# Editing an antibody Fv against a cyanobacterial addiction module component

The target is an addiction module component from Cyanobacteriota.

Target sequence: MPKLELTVNQVIDLVKQLPKKDKFAVLHALNQETGTRSEEEQSKQEEQQLRALSAKRGLDWDRLSEDDRDVLANKLLR

Starting Fv, numbered sequentially along each chain: VH: QVQLVQSGAEVKKPGASVKVSCKASGYNFLKSYFHWVRQAPGQGLEWMGRIDIAEDITKYAPRLQDRVTMTRDTSTSTVYMELSSLRSEDTAVYYCARRSRFSDEGEPVWGQGTTVTVSS VL: DVVMTQSPLSLPVTLGQPASISCKSSQSLVSRLGNTLLNWFQQRPGQSPRRLIYKVSNRDSGVPDRFSGSGSGTDFTLKISRVEAEDVGVYYCMQTVEFPHTFGQGTRLEIK

Modelled complex:
Amino acid sequence: MPKLELTVNQVIDLVKQLPKKDKFAVLHALNQETGTRSEEEQSKQEEQQLRALSAKRGLDWDRLSEDDRDVLANKLLR
Amino acid sequence: QVQLVQSGAEVKKPGASVKVSCKASGYNFLKSYFHWVRQAPGQGLEWMGRIDIAEDITKYAPRLQDRVTMTRDTSTSTVYMELSSLRSEDTAVYYCARRSRFSDEGEPVWGQGTTVTVSS
Amino acid sequence: DVVMTQSPLSLPVTLGQPASISCKSSQSLVSRLGNTLLNWFQQRPGQSPRRLIYKVSNRDSGVPDRFSGSGSGTDFTLKISRVEAEDVGVYYCMQTVEFPHTFGQGTRLEIK
């Protein structure tokens, strides 16, 4: 089976040529795929930032209670 | 509004395993800690463990850590607790409870409980 | 493990009278950031537990002001200023300062 190799720009150009309703279908499919992944990525980055900021204060984020995490997070991410 | 709906009652034989589900509705599933607490008939509450949904990191009660596994499925907003090598002493109502991360609002939300009966 | 000891374990109270429940921990419940992580739960007959009080003295939303918590370090108290029929159930203290989280044995409150 032959495979088509397309660059990102080529894909963008093909999508731009679609009728309006088909552009929305592509957008909806991409939003479905990336929505949860984007939230997971943001959560990982936020946690990584909190670990680093906690370490600067001499605290081990992974040993903090859930309540202490809340207090520290509200203080540090403002 | 956050709600937790647990799977139905189970009857098991000693040596079997049970897997209880807890489906969350509402938003911020990733910003959650889920705890599992059980209660034997006529007895008090026993904390079993917790899963941090964002990190997929678990902490288990030492008494249970060799037999308990907590997992999550972010696509269905569902957490699971599996207890293996069941004994009659594991007969209990099993509760899930959700606590929000980084939010000071509201009490933890509890599921309705799942009765697990282990009998020979 | 942090041992949580409640007294009394059975508490019959005349309707409209005050009730007091003691909880003692085997070690300090003060966290690294200075929070005292002691909670109180109520479990009505046939229901899931419900948190009443967090961090010693903070009432959750919807909890009547006749419930109050106090204490420090290792000694804590839940008070109900005037017991009502709906207060029947079992009350648990719980610490969240370290794993495993632990509950007291429970105090069964009944109307006599």
């Amino acid at each position: 089976m032959p495979k088509l190799e397309l660059t990102v720009n080529q894909v963008i150009d093909l999508v731009k040529q679609l009728p309006k309703k088909d552009k929305f279908a592509v957008l909806h499919a991409l939003n479905q795929e990336t929505g949860t992944r984007s939230e997971e990525e943001q959560s990982k980055q936020e946690e990584q930032q909190l670990r680093a900021l906690s370490a600067k204060r001499g605290l081990d984020w992974d040993r903090l209670s859930e309540d202490d995490r809340d207090v520290l997070a509200n203080k540090l991410l403002r | 509004q956050v709600q937790l709906v647990q799977s139905g009652a189970e009857v098991k034989k000693p040596g079997a395993s049970v897997k209880v589900s807890c489906k969350a509705s509402g938003y911020n599933f990733l910003k959650s800690y889920f705890h599992w607490v059980r209660q034997a008939p006529g007895q008090g509450l026993e904390w079993m463990g917790r899963i941090d949904i964002a990190e997929d990191i678990t902490k288990y009660a030492p008494r249970l850590q060799d037999r308990v596994t907590m997992t999550r499925d972010t696509s269905t907003s569902t957490v699971y607790m599996e207890l293996s090598s069941l004994r009659s002493e594991d007969t209990a109502v099993y509760y899930c409870a959700r606590r929000s991360r980084f939010s000071d609002e509201g009490e933890p939300v509890w599921g309705q409980g799942t009765t697990v009966t282990v009998s020979s | 493990d942090v041992v949580m000891t409640q007294s009394p374990l059975s508490l019959p109270v005349t309707l409209g009278q005050p009730a007091s429940i003691s909880c003692k921990s085997s070690q300090s419940l003060v966290s690294r950031l200075g929070n005292t992580l002691l909670n109180w739960f109520q479990q009505r007959p046939g229901q899931s537990p419900r948190r009443l009080i967090y961090k010693v003295s903070n009432r959750d939303s919807g909890v009547p002001d006749r419930f109050s918590g106090s204490g420090s370090g290792t000694d804590f108290t839940l008070k109900i200023s005037r017991v009502e029929a709906e207060d029947v159930g079992v009350y648990y203290c719980m610490q969240t300062v370290e794993f495993p989280h632990t509950f007291g044995q429970g105090t069964r409150l009944e109307i006599k």

All structures and outcomes below are computed predictions, and none has been checked by measurement.

## Trial 1

The edits are VH S103K and E105L in CDR-H3, plus VL S31N in CDR-L1. VH Ser103 grazes target Asp70, VH Glu105 has no stable contact, and VL Ser31 hydrogen-bonds to target Asp68.

Think of this set as a predicted downgrade to binding. No reliable bound structure emerges, so contacts cannot show which edit is responsible. The starting design remains the parent sequence, the best so far, on which each trial builds.

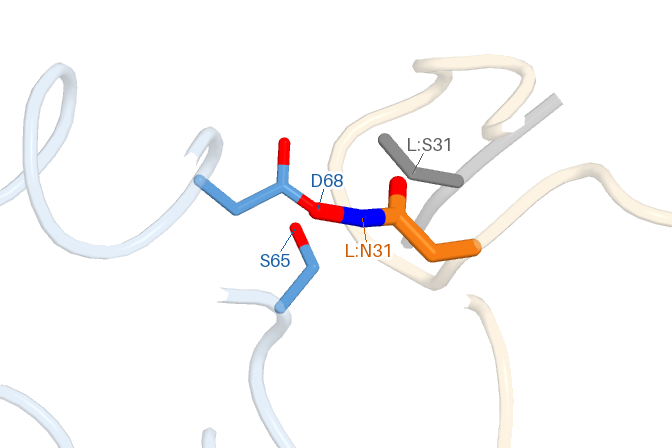
VL S31N near target Ser65 and Asp68, with the old side chain gray, the new one orange and target residues blue. Only one of the repeated predictions is pictured each time, with dashes for its possible hydrogen bonds; the discussion ignores those that don't recur across predictions.

## Trial 2

VL N35L replaces a CDR-L1 asparagine that hydrogen-bonds to target Asp68.

Once N35L is in the sequence, affinity is predicted to be higher, and the edit joins the parent sequence. The leucine packs against target Asp67, and VH Arg101 gains a salt bridge to target Glu46. Hydrogen bonds from VL Leu33 and Thr96 to the target are lost, so nonpolar packing here may be worth more than the polar contacts it displaces.

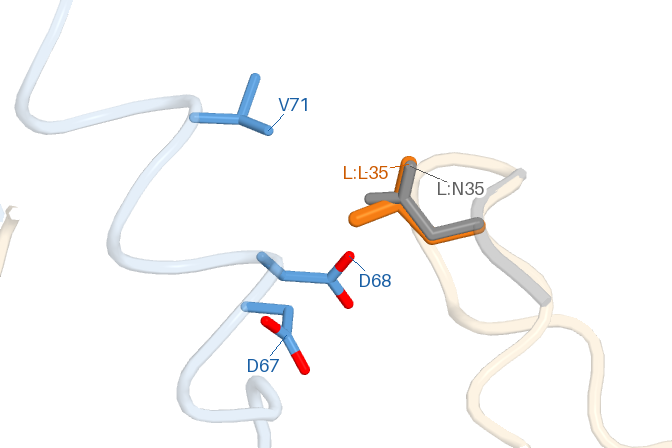
VL N35L beside target Asp67, Asp68 and Val71.

## Trial 3

VH D104E lengthens an acidic CDR-H3 side chain that has no lasting target contact.

Looking at D104E, the computed binding verdict is neutral, and the edit is not kept. Glutamate finds no partner either, which probably explains why the extra methylene matters little.

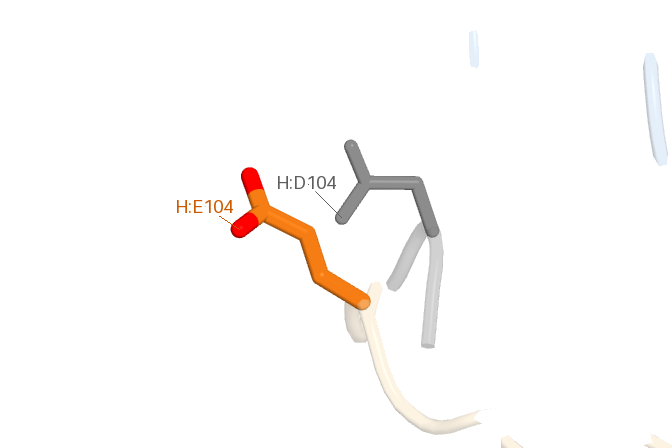
VH D104E, with no target residue near enough to draw.

## Trial 4

VH F102Y adds a hydroxyl to a CDR-H3 ring lying against target Leu50, Trp61, Arg69 and Ala73. The residue also makes a backbone hydrogen bond with target Asp70.

Predicted binding after F102Y remains comparable, so the parent sequence stands. Tyrosine keeps most of those contacts and adds a hydrogen bond to target Glu47. That bond may only repay the cost of taking both groups out of water.

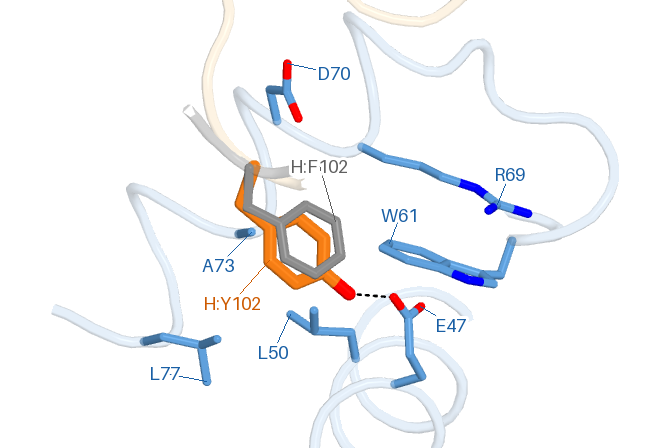
VH F102Y among target Glu47, Leu50, Trp61 and Ala73.

## Trial 5

This trial combines VH Y33E and E55R with VL S31K and L37Y. VH Tyr33 (CDR-H1) rests on target Glu66 and hydrogen-bonds to target Arg69, while VH Glu55 (CDR-H2) lies against target Glu47 and pairs with target Arg51. VL Ser31 bonds to target Asp68, and VL Leu37 touches target Asp67.

Think of the combination as a large downgrade to modelled binding. It cannot be placed confidently on the target and is dropped. Disturbing both chains' hold on target Glu66 through Arg69 is a plausible cause.

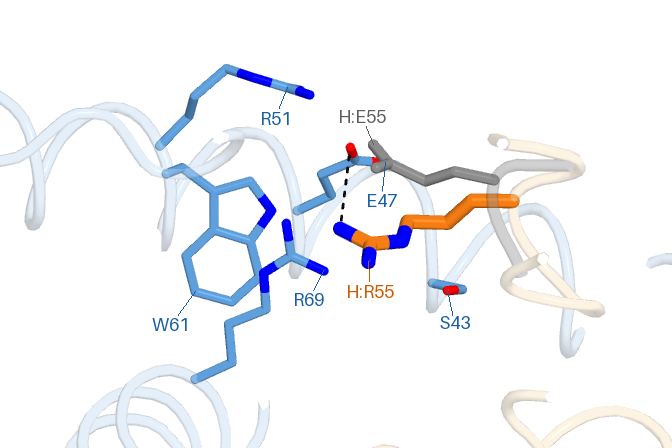
VH E55R near target Glu47, Arg51 and Arg69.

## Trial 6

VL S31R alone replaces the serine that hydrogen-bonds to target Asp68.

With S31R in the sequence, expected affinity is far lower, and the edit is discarded. There is no trustworthy complex to inspect. Arginine looks like a natural partner for aspartate, but this site probably needs a small side chain, which would also fit the asparagine and lysine variants in trials 1 and 5.

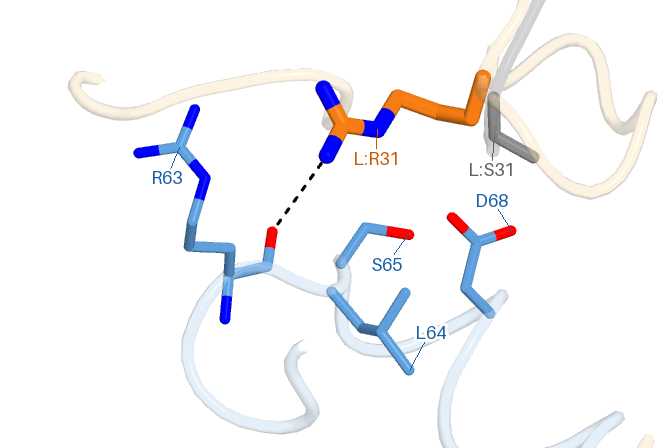
VL S31R near target Arg63, Leu64, Ser65 and Asp68.

## Trial 7

The edits are VH Y33D, VH R101H and VL L35Q. VH Tyr33 contacts target Glu66 and Arg69, VH Arg101 in CDR-H3 forms salt bridges with target Glu46 and Glu47, and VL Leu35 leans on target Asp67.

For this trio, the predicted binding verdict is strongly unfavorable, and the parent sequence stays. The binding mode is unresolved. Adding an acid near target Glu66 while giving up a positive charge likely suits this acidic surface poorly.

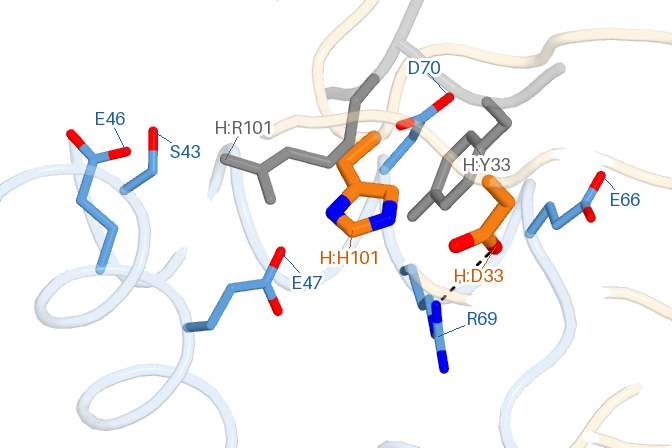
VH R101H and Y33D with target Glu46, Glu47, Glu66 and Arg69.

## Trial 8

VH R50K, D52Y and R101Y each change a salt-bridging residue. In CDR-H2, Arg50 pairs with target Glu66 and Asp52 with target Arg69, while VH Arg101 pairs with target Glu46 and Glu47.

Modelled binding deteriorates after these edits, and none is kept. VH Lys50 preserves its bridge, but VH Tyr52 only packs against target Arg69, and VH Tyr101 just brushes target Glu47 and Asp70. The lost charge pairs may outweigh new ones made by VH Lys31 and Glu55.

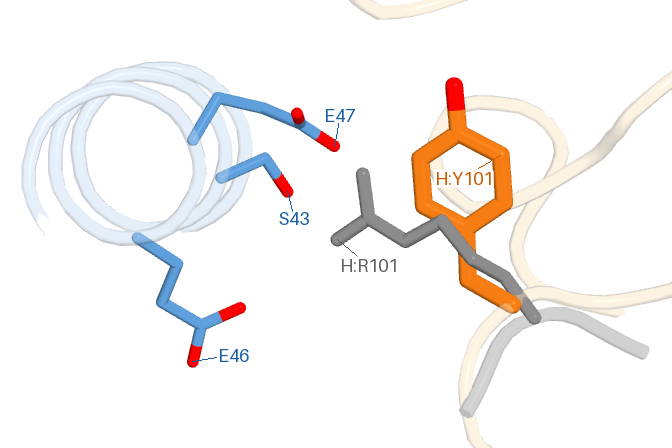
VH R101Y beside target Ser43, Glu46 and Glu47.

## Trial 9

VH F102V puts a small branched side chain in place of the ring that contacts target Leu50, Trp61, Arg69 and Ala73.

Think of F102V as a neutral edit for predicted binding, leaving the parent sequence as it is. Valine holds no stable contact, and VH Lys31 takes over the bridge to target Glu46 from VH Arg101. The contacts do not explain why losing so much packing costs so little.

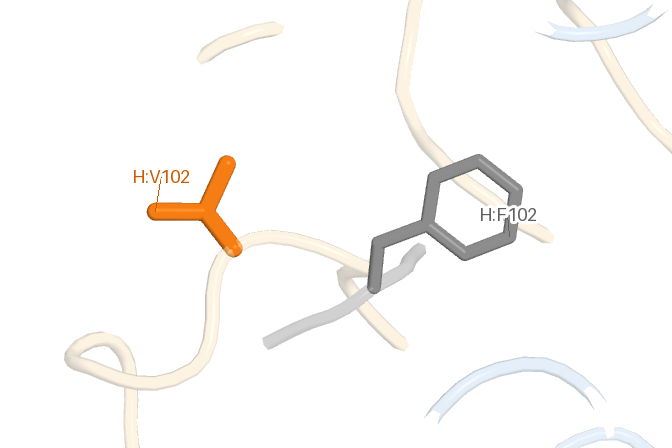
VH F102V, with the old binder overlaid on the new pose and no target residue close enough to draw.

## Trial 10

VH H35L, R99H and F102Y come with VL L33V. VH His35 hydrogen-bonds to target Glu66, VH Arg99 bridges target Glu66, Asp67 and Asp70, and VH Phe102 sits on the patch around target Trp61. VL Leu33 touches target Leu59, Asp68 and Val71.

Once these edits are in, computed affinity is far lower, and they are dropped. No dependable pose results. Since F102Y alone is neutral, suspicion falls on the others, particularly the removal of polar partners for the target's acidic cluster.

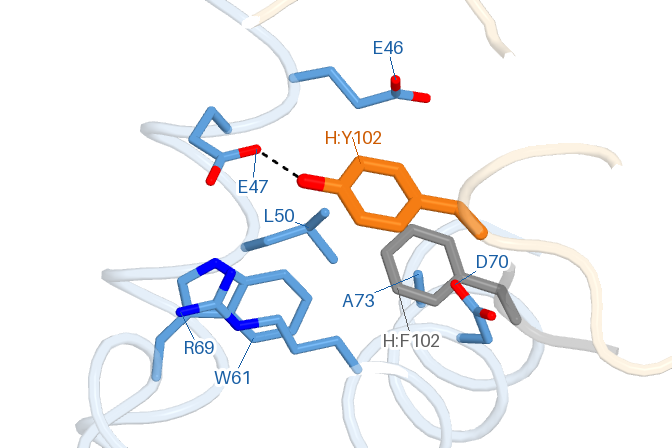
VH F102Y near target Leu50, Trp61, Arg69 and Ala73.

## Trial 11

VH F102W and S103R accompany the reversion VL L35N. VH Phe102 covers target Leu50 and Trp61, VH Ser103 skims target Asp70, and VL Leu35 packs against target Asp67.

Looking at this set, the modelled binding verdict is unfavorable, so the parent sequence holds. VH Trp102 keeps much of the packing and bonds to target Glu46, VH Arg103 makes a backbone hydrogen bond with target Asn74, and VL Asn35 regains target Asp68. Undoing trial 2 likely contributes, as VH Arg101 also loses its bridge to target Glu46.

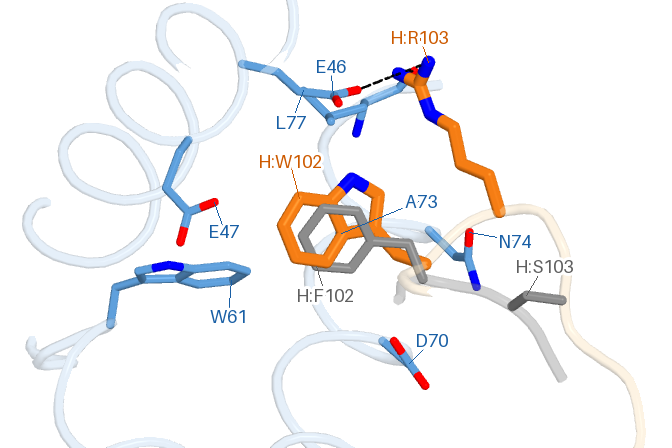
VH F102W and S103R with target Glu46, Trp61, Asp70 and Asn74.

## Trial 12

The edits are VH L30F, VH F102Y and VL R32I. VH Leu30 in CDR-H1 touches target Glu39 and Glu40, and VH Phe102 occupies the target's Trp61 patch. VL Arg32 contacts target Leu64 and Asp68 but sits near the like-charged target Arg63.

Predicted binding improves after these edits, and all three enter the parent sequence. VH Phe30 extends its packing to target Thr36, VH Tyr102 bonds to target Glu47, and VL Ile32 now packs against target Arg63. Broader packing and relief of charge repulsion are the likelier causes, given that F102Y alone is neutral.

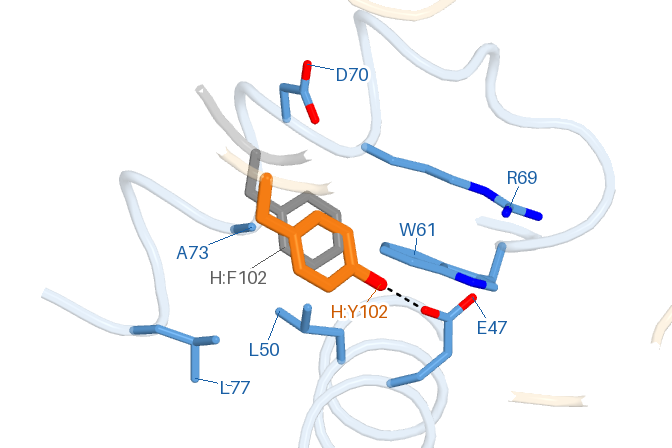
VH F102Y beside target Glu47, Leu50, Trp61 and Arg69.

## Trial 13

VH E55M removes a charge that pairs with target Arg51 but also lies against the acidic target Glu47.

Think of E55M as neutral for expected binding; it is not carried forward. Methionine packs along target Lys44 and Glu47, and VH Asp52 loses its bridge to target Arg69. Less repulsion and more packing may roughly offset the lost salt bridges.

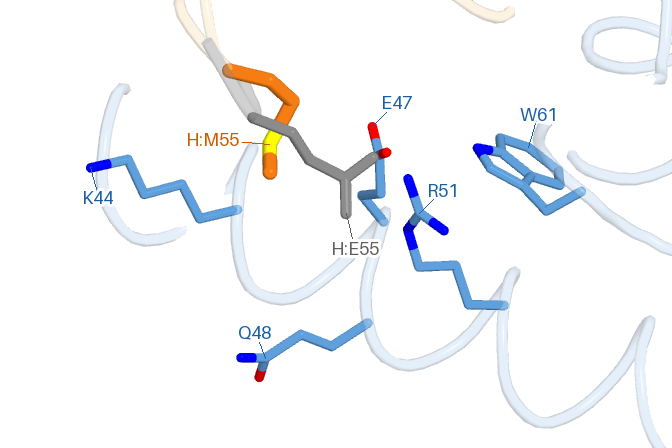
VH E55M among target Lys44, Glu47 and Arg51.

## Trial 14

VH N28G and E55Y are combined with VL L35E. VH Asn28 lightly touches target Glu39 and Ser43, VH Glu55 contacts target Glu47 and Arg51, and VL Leu35 rests on target Asp67.

With these in the sequence, affinity is predicted to be far lower, and the set is rejected. The complex is too uncertain to read. A reasonable suspect is VL Glu35, which would put a negative charge beside target Asp67 and Asp68.

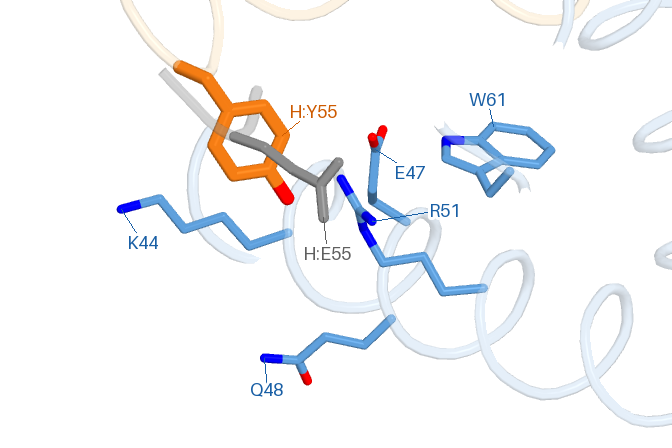
VH E55Y near target Lys44, Glu47, Gln48 and Arg51.

## Trial 15

This trial makes VH E55M, R99G and D104E. VH Glu55 pairs with target Arg51, VH Arg99 bridges target Glu66, Asp67 and Asp70, and VH Asp104 has no regular partner.

Here the computed binding verdict is unfavorable, and the parent sequence is unchanged. VH Met55 packs as in trial 13, VH Glu104 grazes target Asn74, and VH Gly99 keeps none of the arginine's contacts. E55M and D104E are each neutral alone, so R99G is the probable cause.

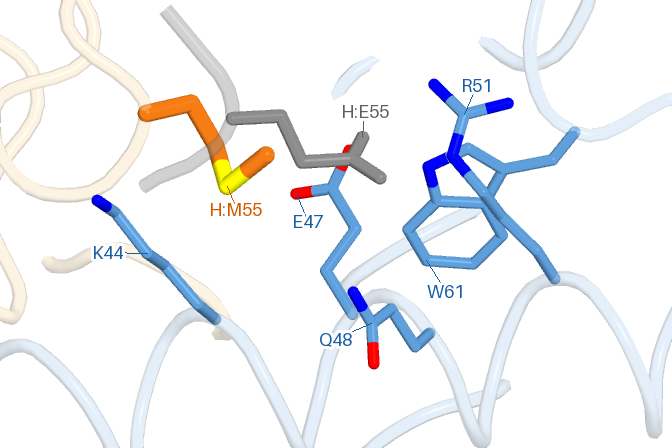
VH E55M beside target Lys44, Glu47 and Arg51.

## Trial 16

The edits are VH S32G, I53P, R101K and P108L, spread across the three VH CDRs. Of the old residues, only Arg101 steadily engages the target, through packing and a salt bridge with target Glu47 and a hydrogen bond to the backbone of target Ser43.

Modelled binding improves after this set, which becomes part of the parent sequence. VH Lys101 keeps the bridge, and the other three still make no stable contact. VH Asn28 and Phe30 gain packing on target Glu39 and Ser43, respectively. Altered loop shape may be the reason, but the contacts single out no edit.

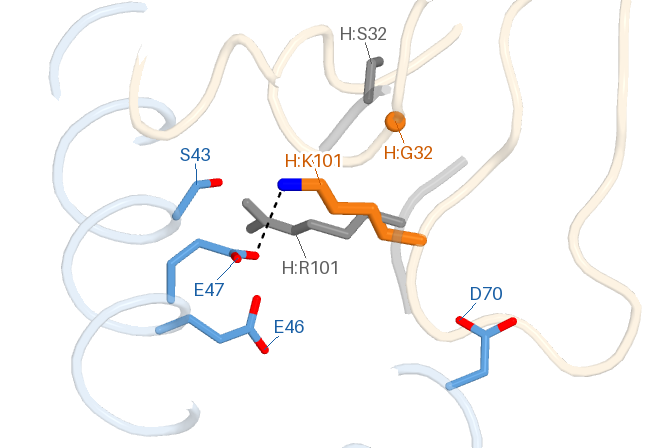
VH R101K and S32G with target Ser43, Glu46, Glu47 and Asp70.

## Trial 17

VH F30W and Y102K come with VL L35W and L37D. VH Phe30 lies on target Glu39, Glu40 and Ser43, VH Tyr102 covers the target's Trp61 patch, and both VL leucines touch target Asp67.

Think of these edits as a large predicted downgrade to binding; none is retained. VH Trp30 loses target Glu39, VH Lys102 trades ring packing for a bridge to target Glu46, and VL Trp35 shifts to target Val71. VL Asp37 bonds to target Ser65 but sits close to target Asp67 and Asp68, where repulsion likely adds to the loss.

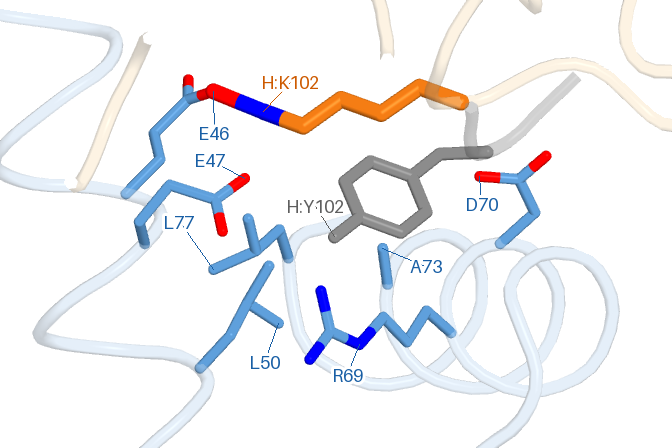
VH Y102K near target Glu46, Glu47, Leu50 and Asp70.

## Trial 18

The edits are VH F30K, Y33N and E55W, plus VL L33A. VH Phe30 packs around target Glu40, VH Tyr33 contacts target Glu66 and Arg69, VH Glu55 meets target Glu47, Gln48 and Arg51, and VL Leu33 touches target Asp68 and Val71.

Once they are in, expected affinity is far lower, and the parent sequence stays. VH Lys30 pairs with target Glu40, VH Asn33 bonds to target Glu66, and VH Trp55 bonds to target Glu47. These gains apparently cannot cover the reduced packing at VH 30 and VL 33 and the lost bridge from VH Arg50 to target Glu66.

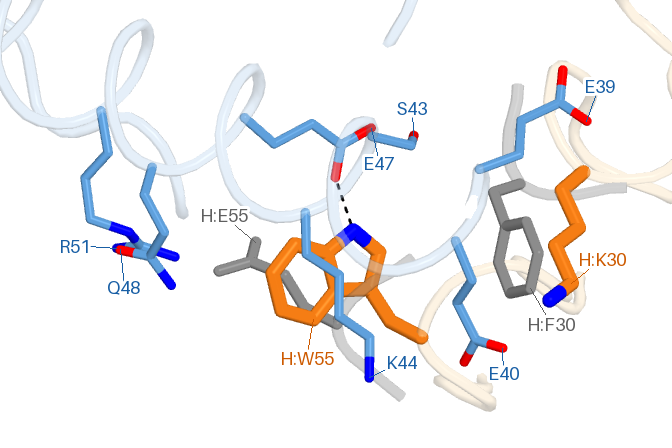
VH E55W and F30K with target Glu40, Lys44, Glu47 and Gln48.

## What this target wants from a binder

The best design comes from trial 16 and is predicted to bind far better than the start, with a confidently modelled interface. It carries VH L30F, S32G, I53P, R101K, F102Y and P108L, and VL R32I and N35L.

Final sequence: VH: QVQLVQSGAEVKKPGASVKVSCKASGYNFFKGYFHWVRQAPGQGLEWMGRIDPAEDITKYAPRLQDRVTMTRDTSTSTVYMELSSLRSEDTAVYYCARRSKYSDEGELVWGQGTTVTVSS VL: DVVMTQSPLSLPVTLGQPASISCKSSQSLVSILGLTLLNWFQQRPGQSPRRLIYKVSNRDSGVPDRFSGSGSGTDFTLKISRVEAEDVGVYYCMQTVEFPHTFGQGTRLEIK

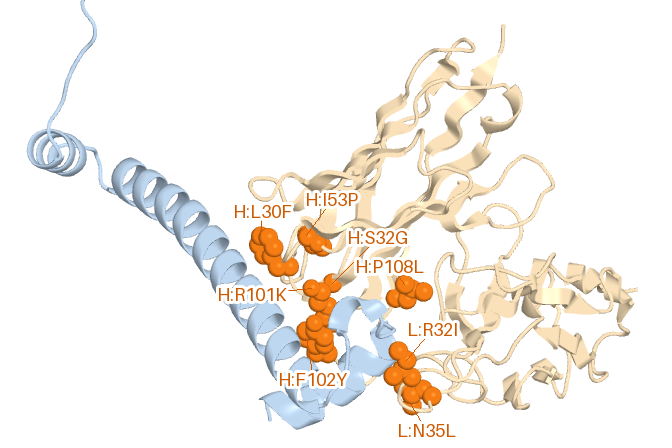
The final complex, with the target pale blue, the binder pale orange and side chains changed from the start as orange spheres.

The predictions favor positive and hydrogen-bonding side chains aimed at the target's acidic helices. VH Arg99 serves target Glu66, Asp67 and Asp70, with VH Tyr33, His35 and Arg50 also gathered on that glutamate, and lysine or arginine at VH 101 meets target Glu47. The evidence for each comes from combined edits.

In CDR-L1, they favor a small serine at VL 31 for target Asp68, surrounded by aliphatic residues at VL 32, 33, 35 and 37. Single edits directly support VL Ser31 and Leu35. Phenylalanine appears to suit VH 30, against target Glu39 through Ser43. VH 55 and 102 are more tolerant than their contacts suggest, accepting methionine and valine, respectively.

The changes to avoid, on these predictions, are a larger side chain at VL 31, removal of VH Arg99, and probably acids at VH 33, VL 35 or VL 37. Even on this acidic target, a positive charge seems to help only where it fits.